# Step-by-step substitutions in a nanobody against a glutamate-rich helix of a Treponema oxidase-family protein

The residue that stands out at this site is a proline. It sits in a helix of the target, in the middle of a run of glutamates, so a small greasy patch is surrounded by negative charge. Further along, a second helical stretch offers an alanine and a histidine, and the loop after it carries a phenylalanine. A binder here has to cover the greasy spots while living comfortably beside the acids.

The target is a pyridoxamine 5'-phosphate oxidase family protein from Treponema, and the sequence may be one domain of it. The binder is a nanobody. Structures and outcomes alike are computed, not measured, so any of them could be wrong, and whether any of these designs really binds is unknown.

Target sequence: MAWTQEKALTYAEEAQSAILVTVTEGGLPEVRHVGGYGIVTSEKGAIFYLNTGKDSAKVAQIARNPSVSLIFQHGHQDGLKNVTLYGKARLAAEEERPEAEAAIHKRRPQAVFDDTKVIVKVQVEKIKVLDFSEEVKVQEIKL

Starting nanobody: DVQLVESGGGLVQPGGSLRLSCAASESIFKGYSAAWYRQGPGEQRELVAVISSRGYPWYADSVKGRFTISRDNAKNMVYLLMSNLRPEDTAVYYCNRPGYKPWGQGTQVTVSS

Numbering runs sequentially along each chain, not by an antibody scheme. The proline is target Pro98, flanked by target Glu94, Glu95, Glu99 and Glu101. In the starting model, the binder's CDR2 covers this stretch: Val50, Ser52, Tyr56 and Trp58 all pack against target Pro98, and Arg54 lies against target Glu94. CDR1 supplies Tyr32, against target Phe113 and Asp114, and Ser33, hydrogen-bonded to target Glu101. Framework residues Tyr37 and Leu47 rest on target His105 and Ala102, and CDR3 adds its own Pro98, against target Phe113. Each step below was made on the best design so far, called the baseline.

## Gly99→Thr

This substitution was in CDR3, where binder Gly99 only grazed the target loop from Pro109 to Val112. The variant ranked far worse, and the baseline stayed as it was. The model could not place the threonine version with confidence, so there were no new contacts to read. Glycine has no side chain, and a likely reason is that the loop had little room for one here.

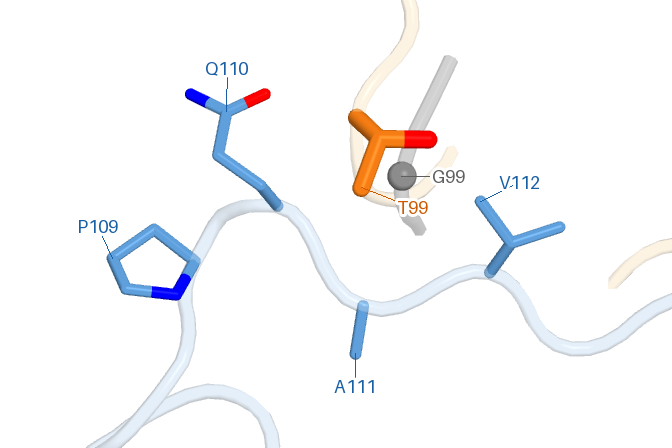
Close-up of Gly99→Thr, with the old side chain in gray, the new one in orange and target Pro109, Gln110, Ala111 and Val112 in blue. Here and below, any dashes link polar atoms that lie close in one sampled model; some don't hold up in repeat predictions, and the text doesn't count them.

## Tyr56→Glu

Tyr56, in CDR2, packed on target Glu94, Glu95 and Pro98. Glutamate in its place was predicted to be severely damaging, and the baseline was kept. No trustworthy binding arrangement came out of the model. The substitution gave up an aromatic ring and put a negative charge near two target glutamates, and both changes probably hurt.

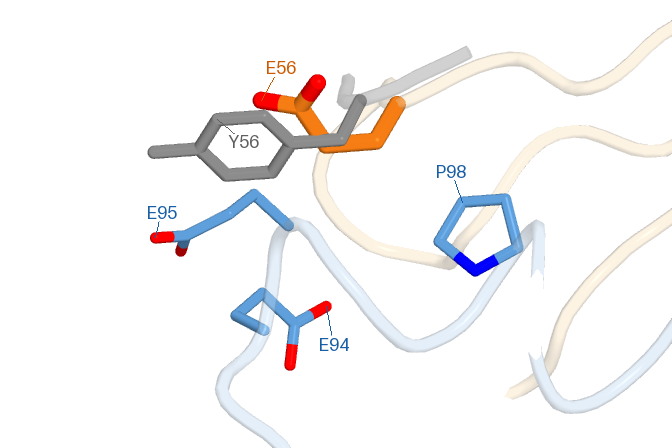
Close-up of Tyr56→Glu beside target Glu94, Glu95 and Pro98.

## Ser52→Asn with Tyr56→Asp

Two CDR2 residues changed together. Ser52 made a hydrogen bond to target Glu94 and touched target Pro98, while Tyr56 covered Glu94, Glu95 and Pro98 of the target. By the score the pair was far inferior to the baseline, which was therefore retained. Again the predicted pose was too uncertain to interpret. Aspartate repeats the loss of the ring and the added negative charge, but the step cannot say how much of the damage came from asparagine.

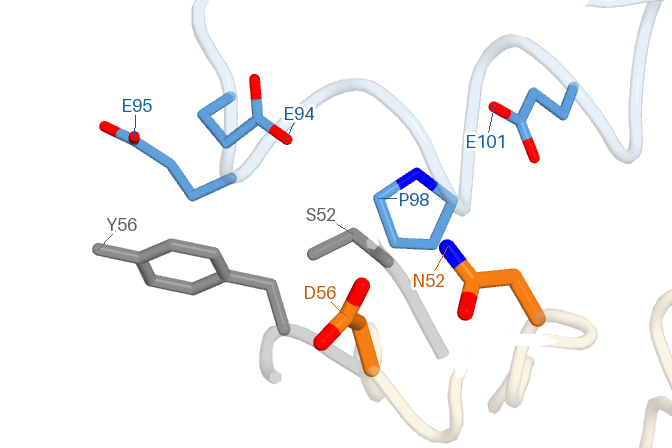
Close-up of Ser52→Asn and Tyr56→Asp, with target Glu94, Glu95, Pro98 and Glu101 drawn.

## Tyr56→Thr

The same tyrosine, with the same three target neighbors, was next replaced by threonine, which is small and uncharged. Predicted binding was much weaker, and the baseline did not change. The model once more had no dependable placement to offer. Since threonine brings no charge, repulsion cannot be the whole story at this position; the loss of a large aromatic surface is the likelier common thread.

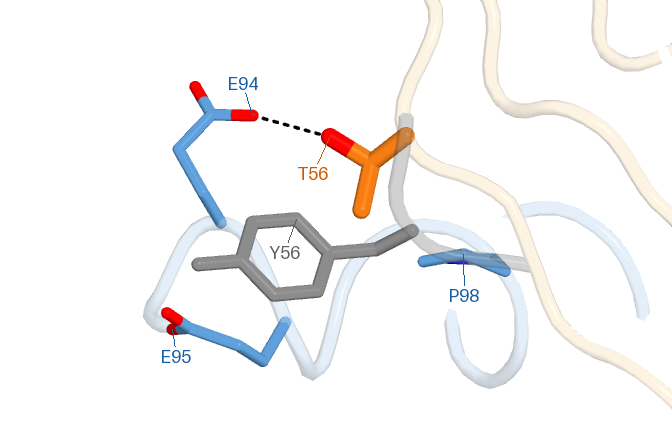
Close-up of Tyr56→Thr beside target Glu94, Glu95 and Pro98.

## Arg54→Lys with Lys101→Val

Arg54, in CDR2, packed on target Glu94. Lys101, in CDR3, came only loosely near target Gln110. With both substitutions in place the design ranked better, so both were carried forward into a new baseline. Lys54 still lay against target Glu94, Val101 had no steady partner on the target, and Ser52 lost its hydrogen bond to Glu94. These contacts don't explain the gain, and the step doesn't show which substitution earned it. Lysine does at least keep the positive charge that suits a glutamate neighbor.

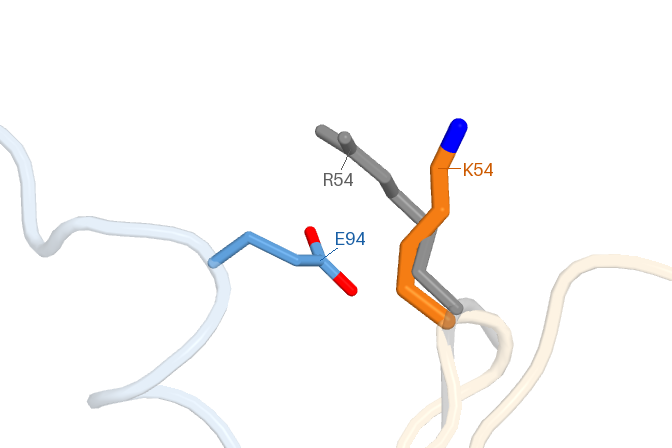
Close-up of Arg54→Lys beside target Glu94.

## Ser52→Arg

In the new baseline, Ser52 made only slight contact with target Pro98. Arginine there ranked far worse, and the baseline held. No confident arrangement was predicted, despite a positive charge that might have been expected to suit the acidic surroundings. Size is the plausible problem: arginine is much bulkier than serine.

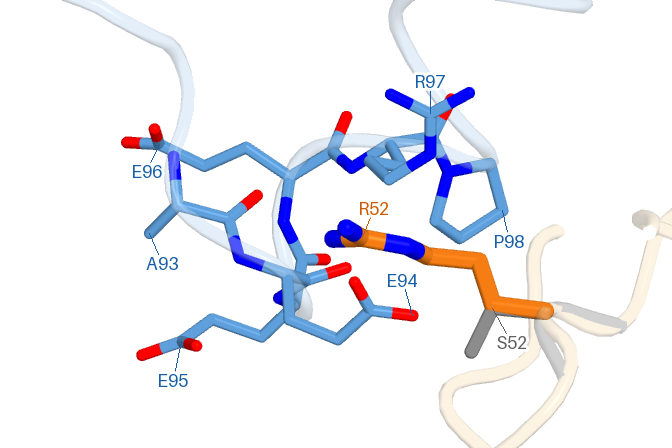
Close-up of Ser52→Arg, the variant laid onto the earlier design's pose, with target residues from Ala93 to Pro98 drawn.

## Pro98→Trp

This one was in the binder's CDR3, where its Pro98 packed on target Phe113. The tryptophan version was superior by the score and became the new baseline. Trp98 packed on target Glu101, His105 and Phe113 and also formed a hydrogen bond to Glu101, while Tyr32 lost its packing on target Asp114. The larger aromatic side chain probably helped by covering more of the surface between the helix and the loop.

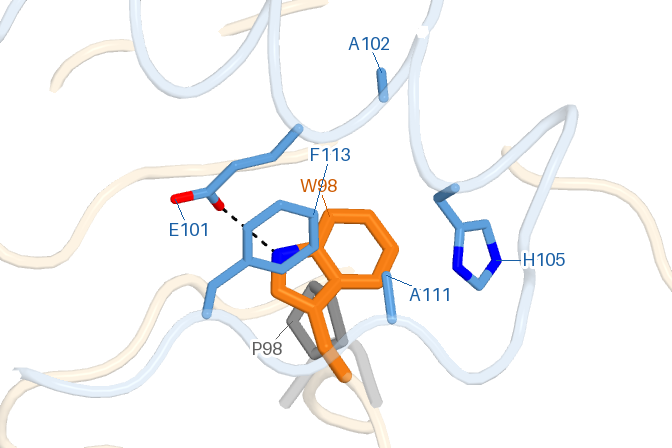
Close-up of Pro98→Trp, with target Glu101, Ala102, His105, Ala111 and Phe113 drawn.

## Val101→Glu

Val101, carried forward earlier, had no steady contact with the target. Exchanging it for glutamate was predicted to be damaging, and valine stayed in the baseline. Glutamate found no steady partner either, so the contacts leave the result unexplained. A negative charge facing a generally acidic site may be unwelcome even at a distance, but that is only a guess.

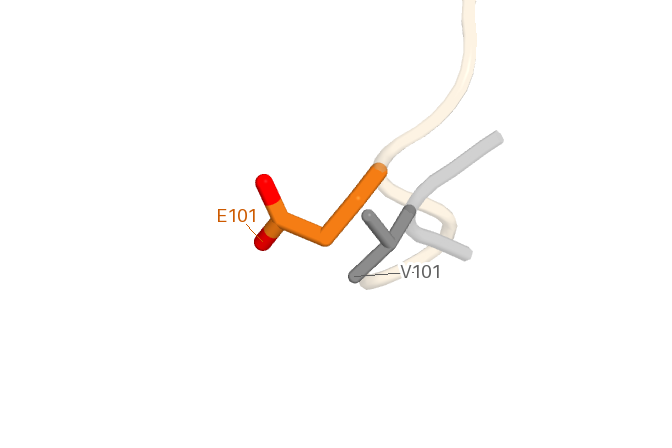
Close-up of Val101→Glu, where no target residue is close enough to be drawn.

## Val50→Leu with Pro57→Glu

Both residues are in CDR2. Val50 packed on target Pro98, and Pro57 sat at the edge of the same residue. The double variant ranked worse, leaving the baseline in place. Leu50 still packed on target Pro98, Glu57 stayed at its margin, and Leu47 even gained contact with target His105. Nothing in those contacts accounts for the drop, and the two substitutions were not separated.

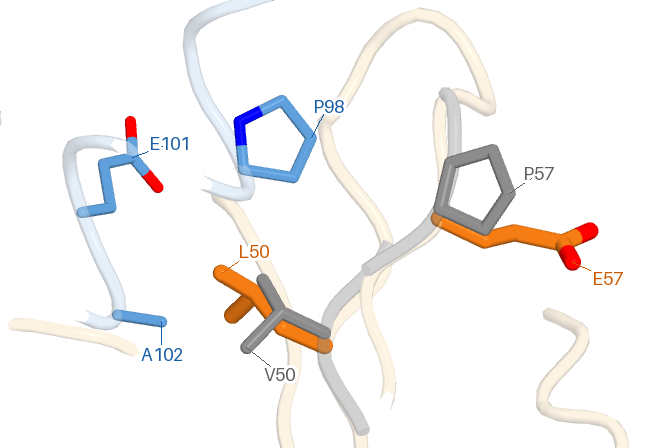
Close-up of Val50→Leu and Pro57→Glu, with target Pro98, Glu101 and Ala102 drawn.

## Ser52→Ile

Ser52, still making only light contact with target Pro98, was replaced by a greasy, branched residue. Predicted binding was weaker, and serine was kept. Ile52 did pack on target Pro98, but Val50 lost its own packing there. One contact seems to have been traded for another, which fits the idea that this spot has little room for a bigger side chain.

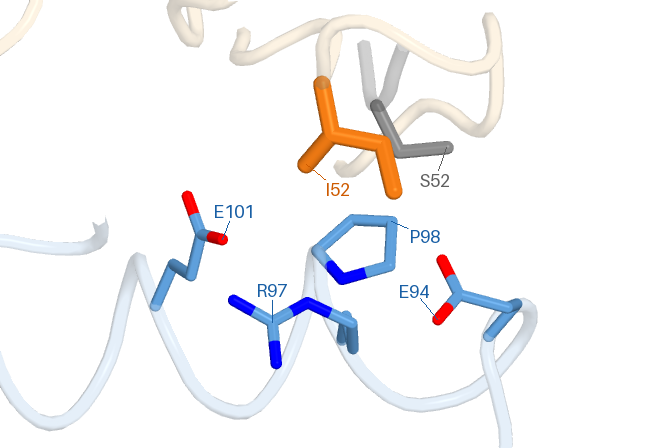
Close-up of Ser52→Ile, with target Glu94, Arg97, Pro98 and Glu101 drawn.

## Tyr56→Val with Trp58→Phe

Tyr56 covered target Glu94, Glu95 and Pro98, while its CDR2 neighbor Trp58 covered Pro98, Glu99 and Ala102. Changing both ranked far worse, and neither substitution was kept. The model settled on no reliable pose. Both new side chains are smaller, so lost coverage is a reasonable inference, though the blame cannot be divided between them.

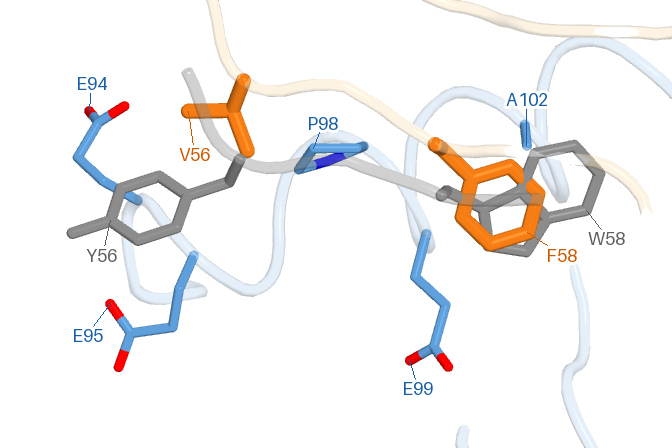
Close-up of Tyr56→Val and Trp58→Phe, with target Glu94, Glu95, Pro98, Glu99 and Ala102 drawn.

## Trp58→Ile with Trp98→Leu

Here two tryptophans changed at once: Trp58, on target Pro98, Glu99 and Ala102, and Trp98, which packed on target Glu101, His105 and Phe113 and hydrogen-bonded to Glu101. By the score the result was far inferior, and both tryptophans remained in the baseline. No believable placement emerged. Two aromatic side chains had given way to smaller aliphatic ones, a likely cause taken together, but not one that can be pinned on either position.

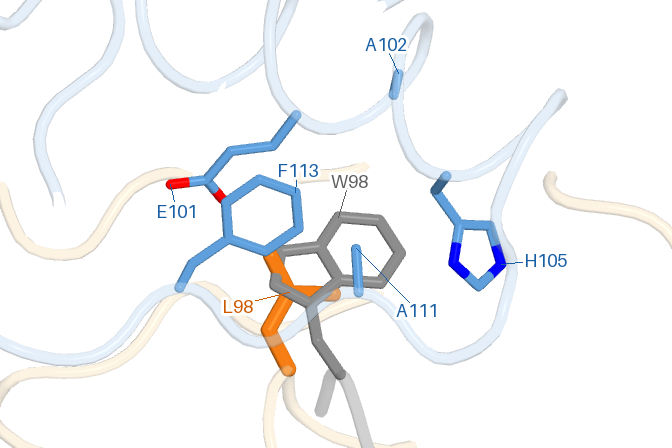
Close-up of Trp98→Leu, the variant laid onto the earlier design's pose, with target Glu101, Ala102, His105, Ala111 and Phe113 drawn.

## Trp98→Phe

The same CDR3 tryptophan, with the contacts just described, was then changed alone to phenylalanine. This was predicted to be advantageous, and Phe98 entered the new baseline. It kept the packing on target Glu101, His105 and Phe113 but not the hydrogen bond, and Tyr32 packed on target Asp114 again. An aromatic ring seems to matter more here than that extra polar contact.

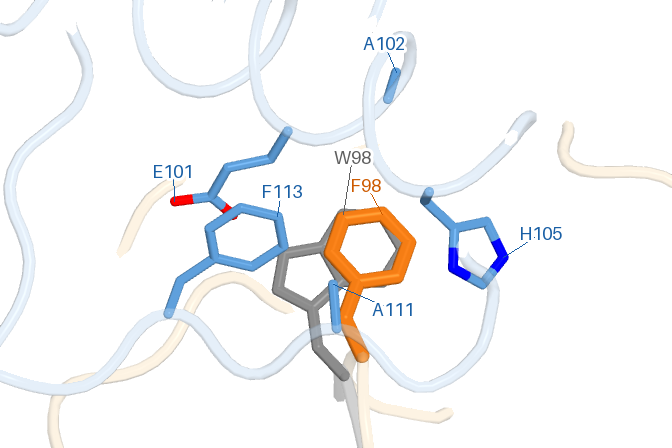
Close-up of Trp98→Phe, with target Glu101, Ala102, His105, Ala111 and Phe113 drawn.

## Ser33→Asp

Ser33, in CDR1, held a hydrogen bond to target Glu101. Aspartate in its place ranked far worse, so serine stayed. Asp33 formed a salt bridge with target Arg97, but it also sat close to target Glu101, and Tyr37 lost a hydrogen bond to target His105. Repulsion between the two acids probably outweighed the new salt bridge.

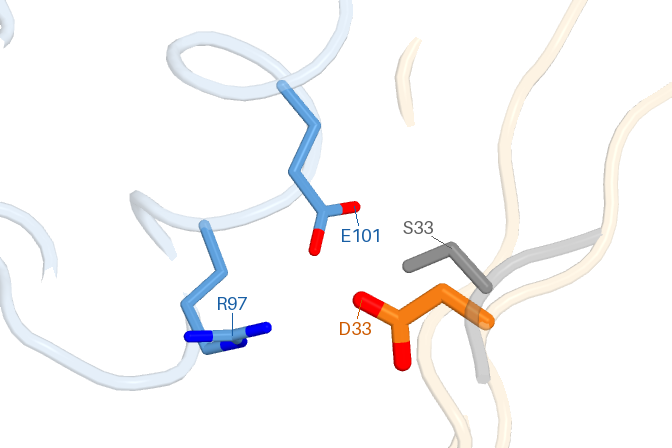
Close-up of Ser33→Asp, with target Arg97 and Glu101 drawn.

## Tyr56→Arg

Tyr56, against target Glu94, Glu95 and Pro98, was this time replaced by a long, positively charged residue. The variant was inferior by the score, and the baseline kept its tyrosine. Arg56 packed on the same three target residues, so the contact pattern doesn't explain the loss. Even a favorable charge, it appears, did not make up for the missing aromatic ring.

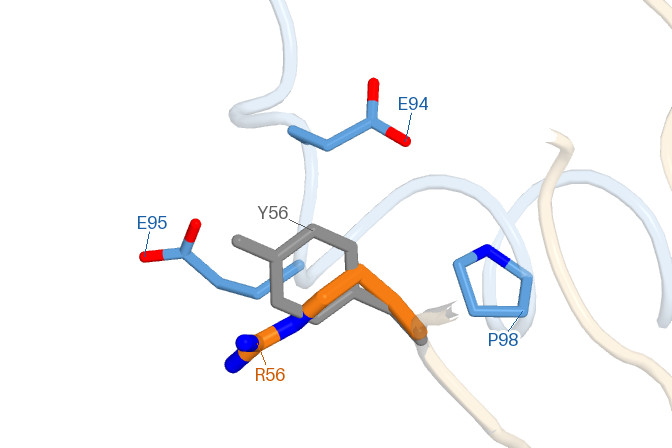
Close-up of Tyr56→Arg beside target Glu94, Glu95 and Pro98.

## The final design

The best design overall was the baseline left by Trp98→Phe. It differs from the start by Arg54→Lys, Lys101→Val and Pro98→Phe, and it ranked far better than the starting nanobody. Its interface is predicted with confidence, including a salt bridge between Lys54 and target Glu94.

Final nanobody: DVQLVESGGGLVQPGGSLRLSCAASESIFKGYSAAWYRQGPGEQRELVAVISSKGYPWYADSVKGRFTISRDNAKNMVYLLMSNLRPEDTAVYYCNRFGYVPWGQGTQVTVSS

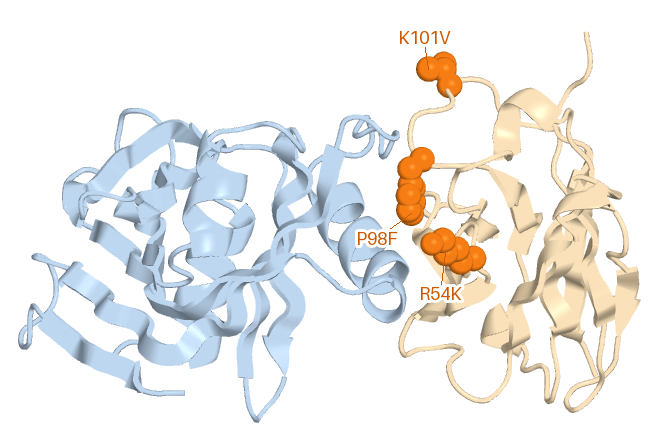
The whole final complex, with the target in pale blue, the binder in pale orange and the side chains that differ from the start as orange spheres.

## What this target wants from a binder

The predictions favor aromatic side chains over the greasy spots and restraint with negative charge around them. Position 56 gave the clearest lesson: tyrosine beside target Pro98 outranked glutamate, threonine and arginine in single substitutions, and aspartate and valine in paired ones. Trp58 probably plays a similar part, but it was only ever changed along with another residue. At position 98, a large aromatic suits the surface formed by target Glu101, His105 and Phe113; tryptophan ranked above proline, and phenylalanine above tryptophan.

Small residues look best where space seems short. Serine at 52 was preferred to arginine and isoleucine, and glycine at 99 to threonine. Serine at 33 can hydrogen-bond to target Glu101 without adding a charge, whereas aspartate was predicted to be damaging. A positive residue at 54 fits target Glu94, although the advantage of lysine over arginine was never separated from the change at 101. There, valine outranked glutamate, for reasons the contacts don't show. Val50 is best left alone for now, since leucine was tried only alongside another substitution.

The main things to avoid, on these predictions, are acids facing the glutamate-rich helix, bulk at positions 52 and 99, and the loss of aromatic cover over target Pro98.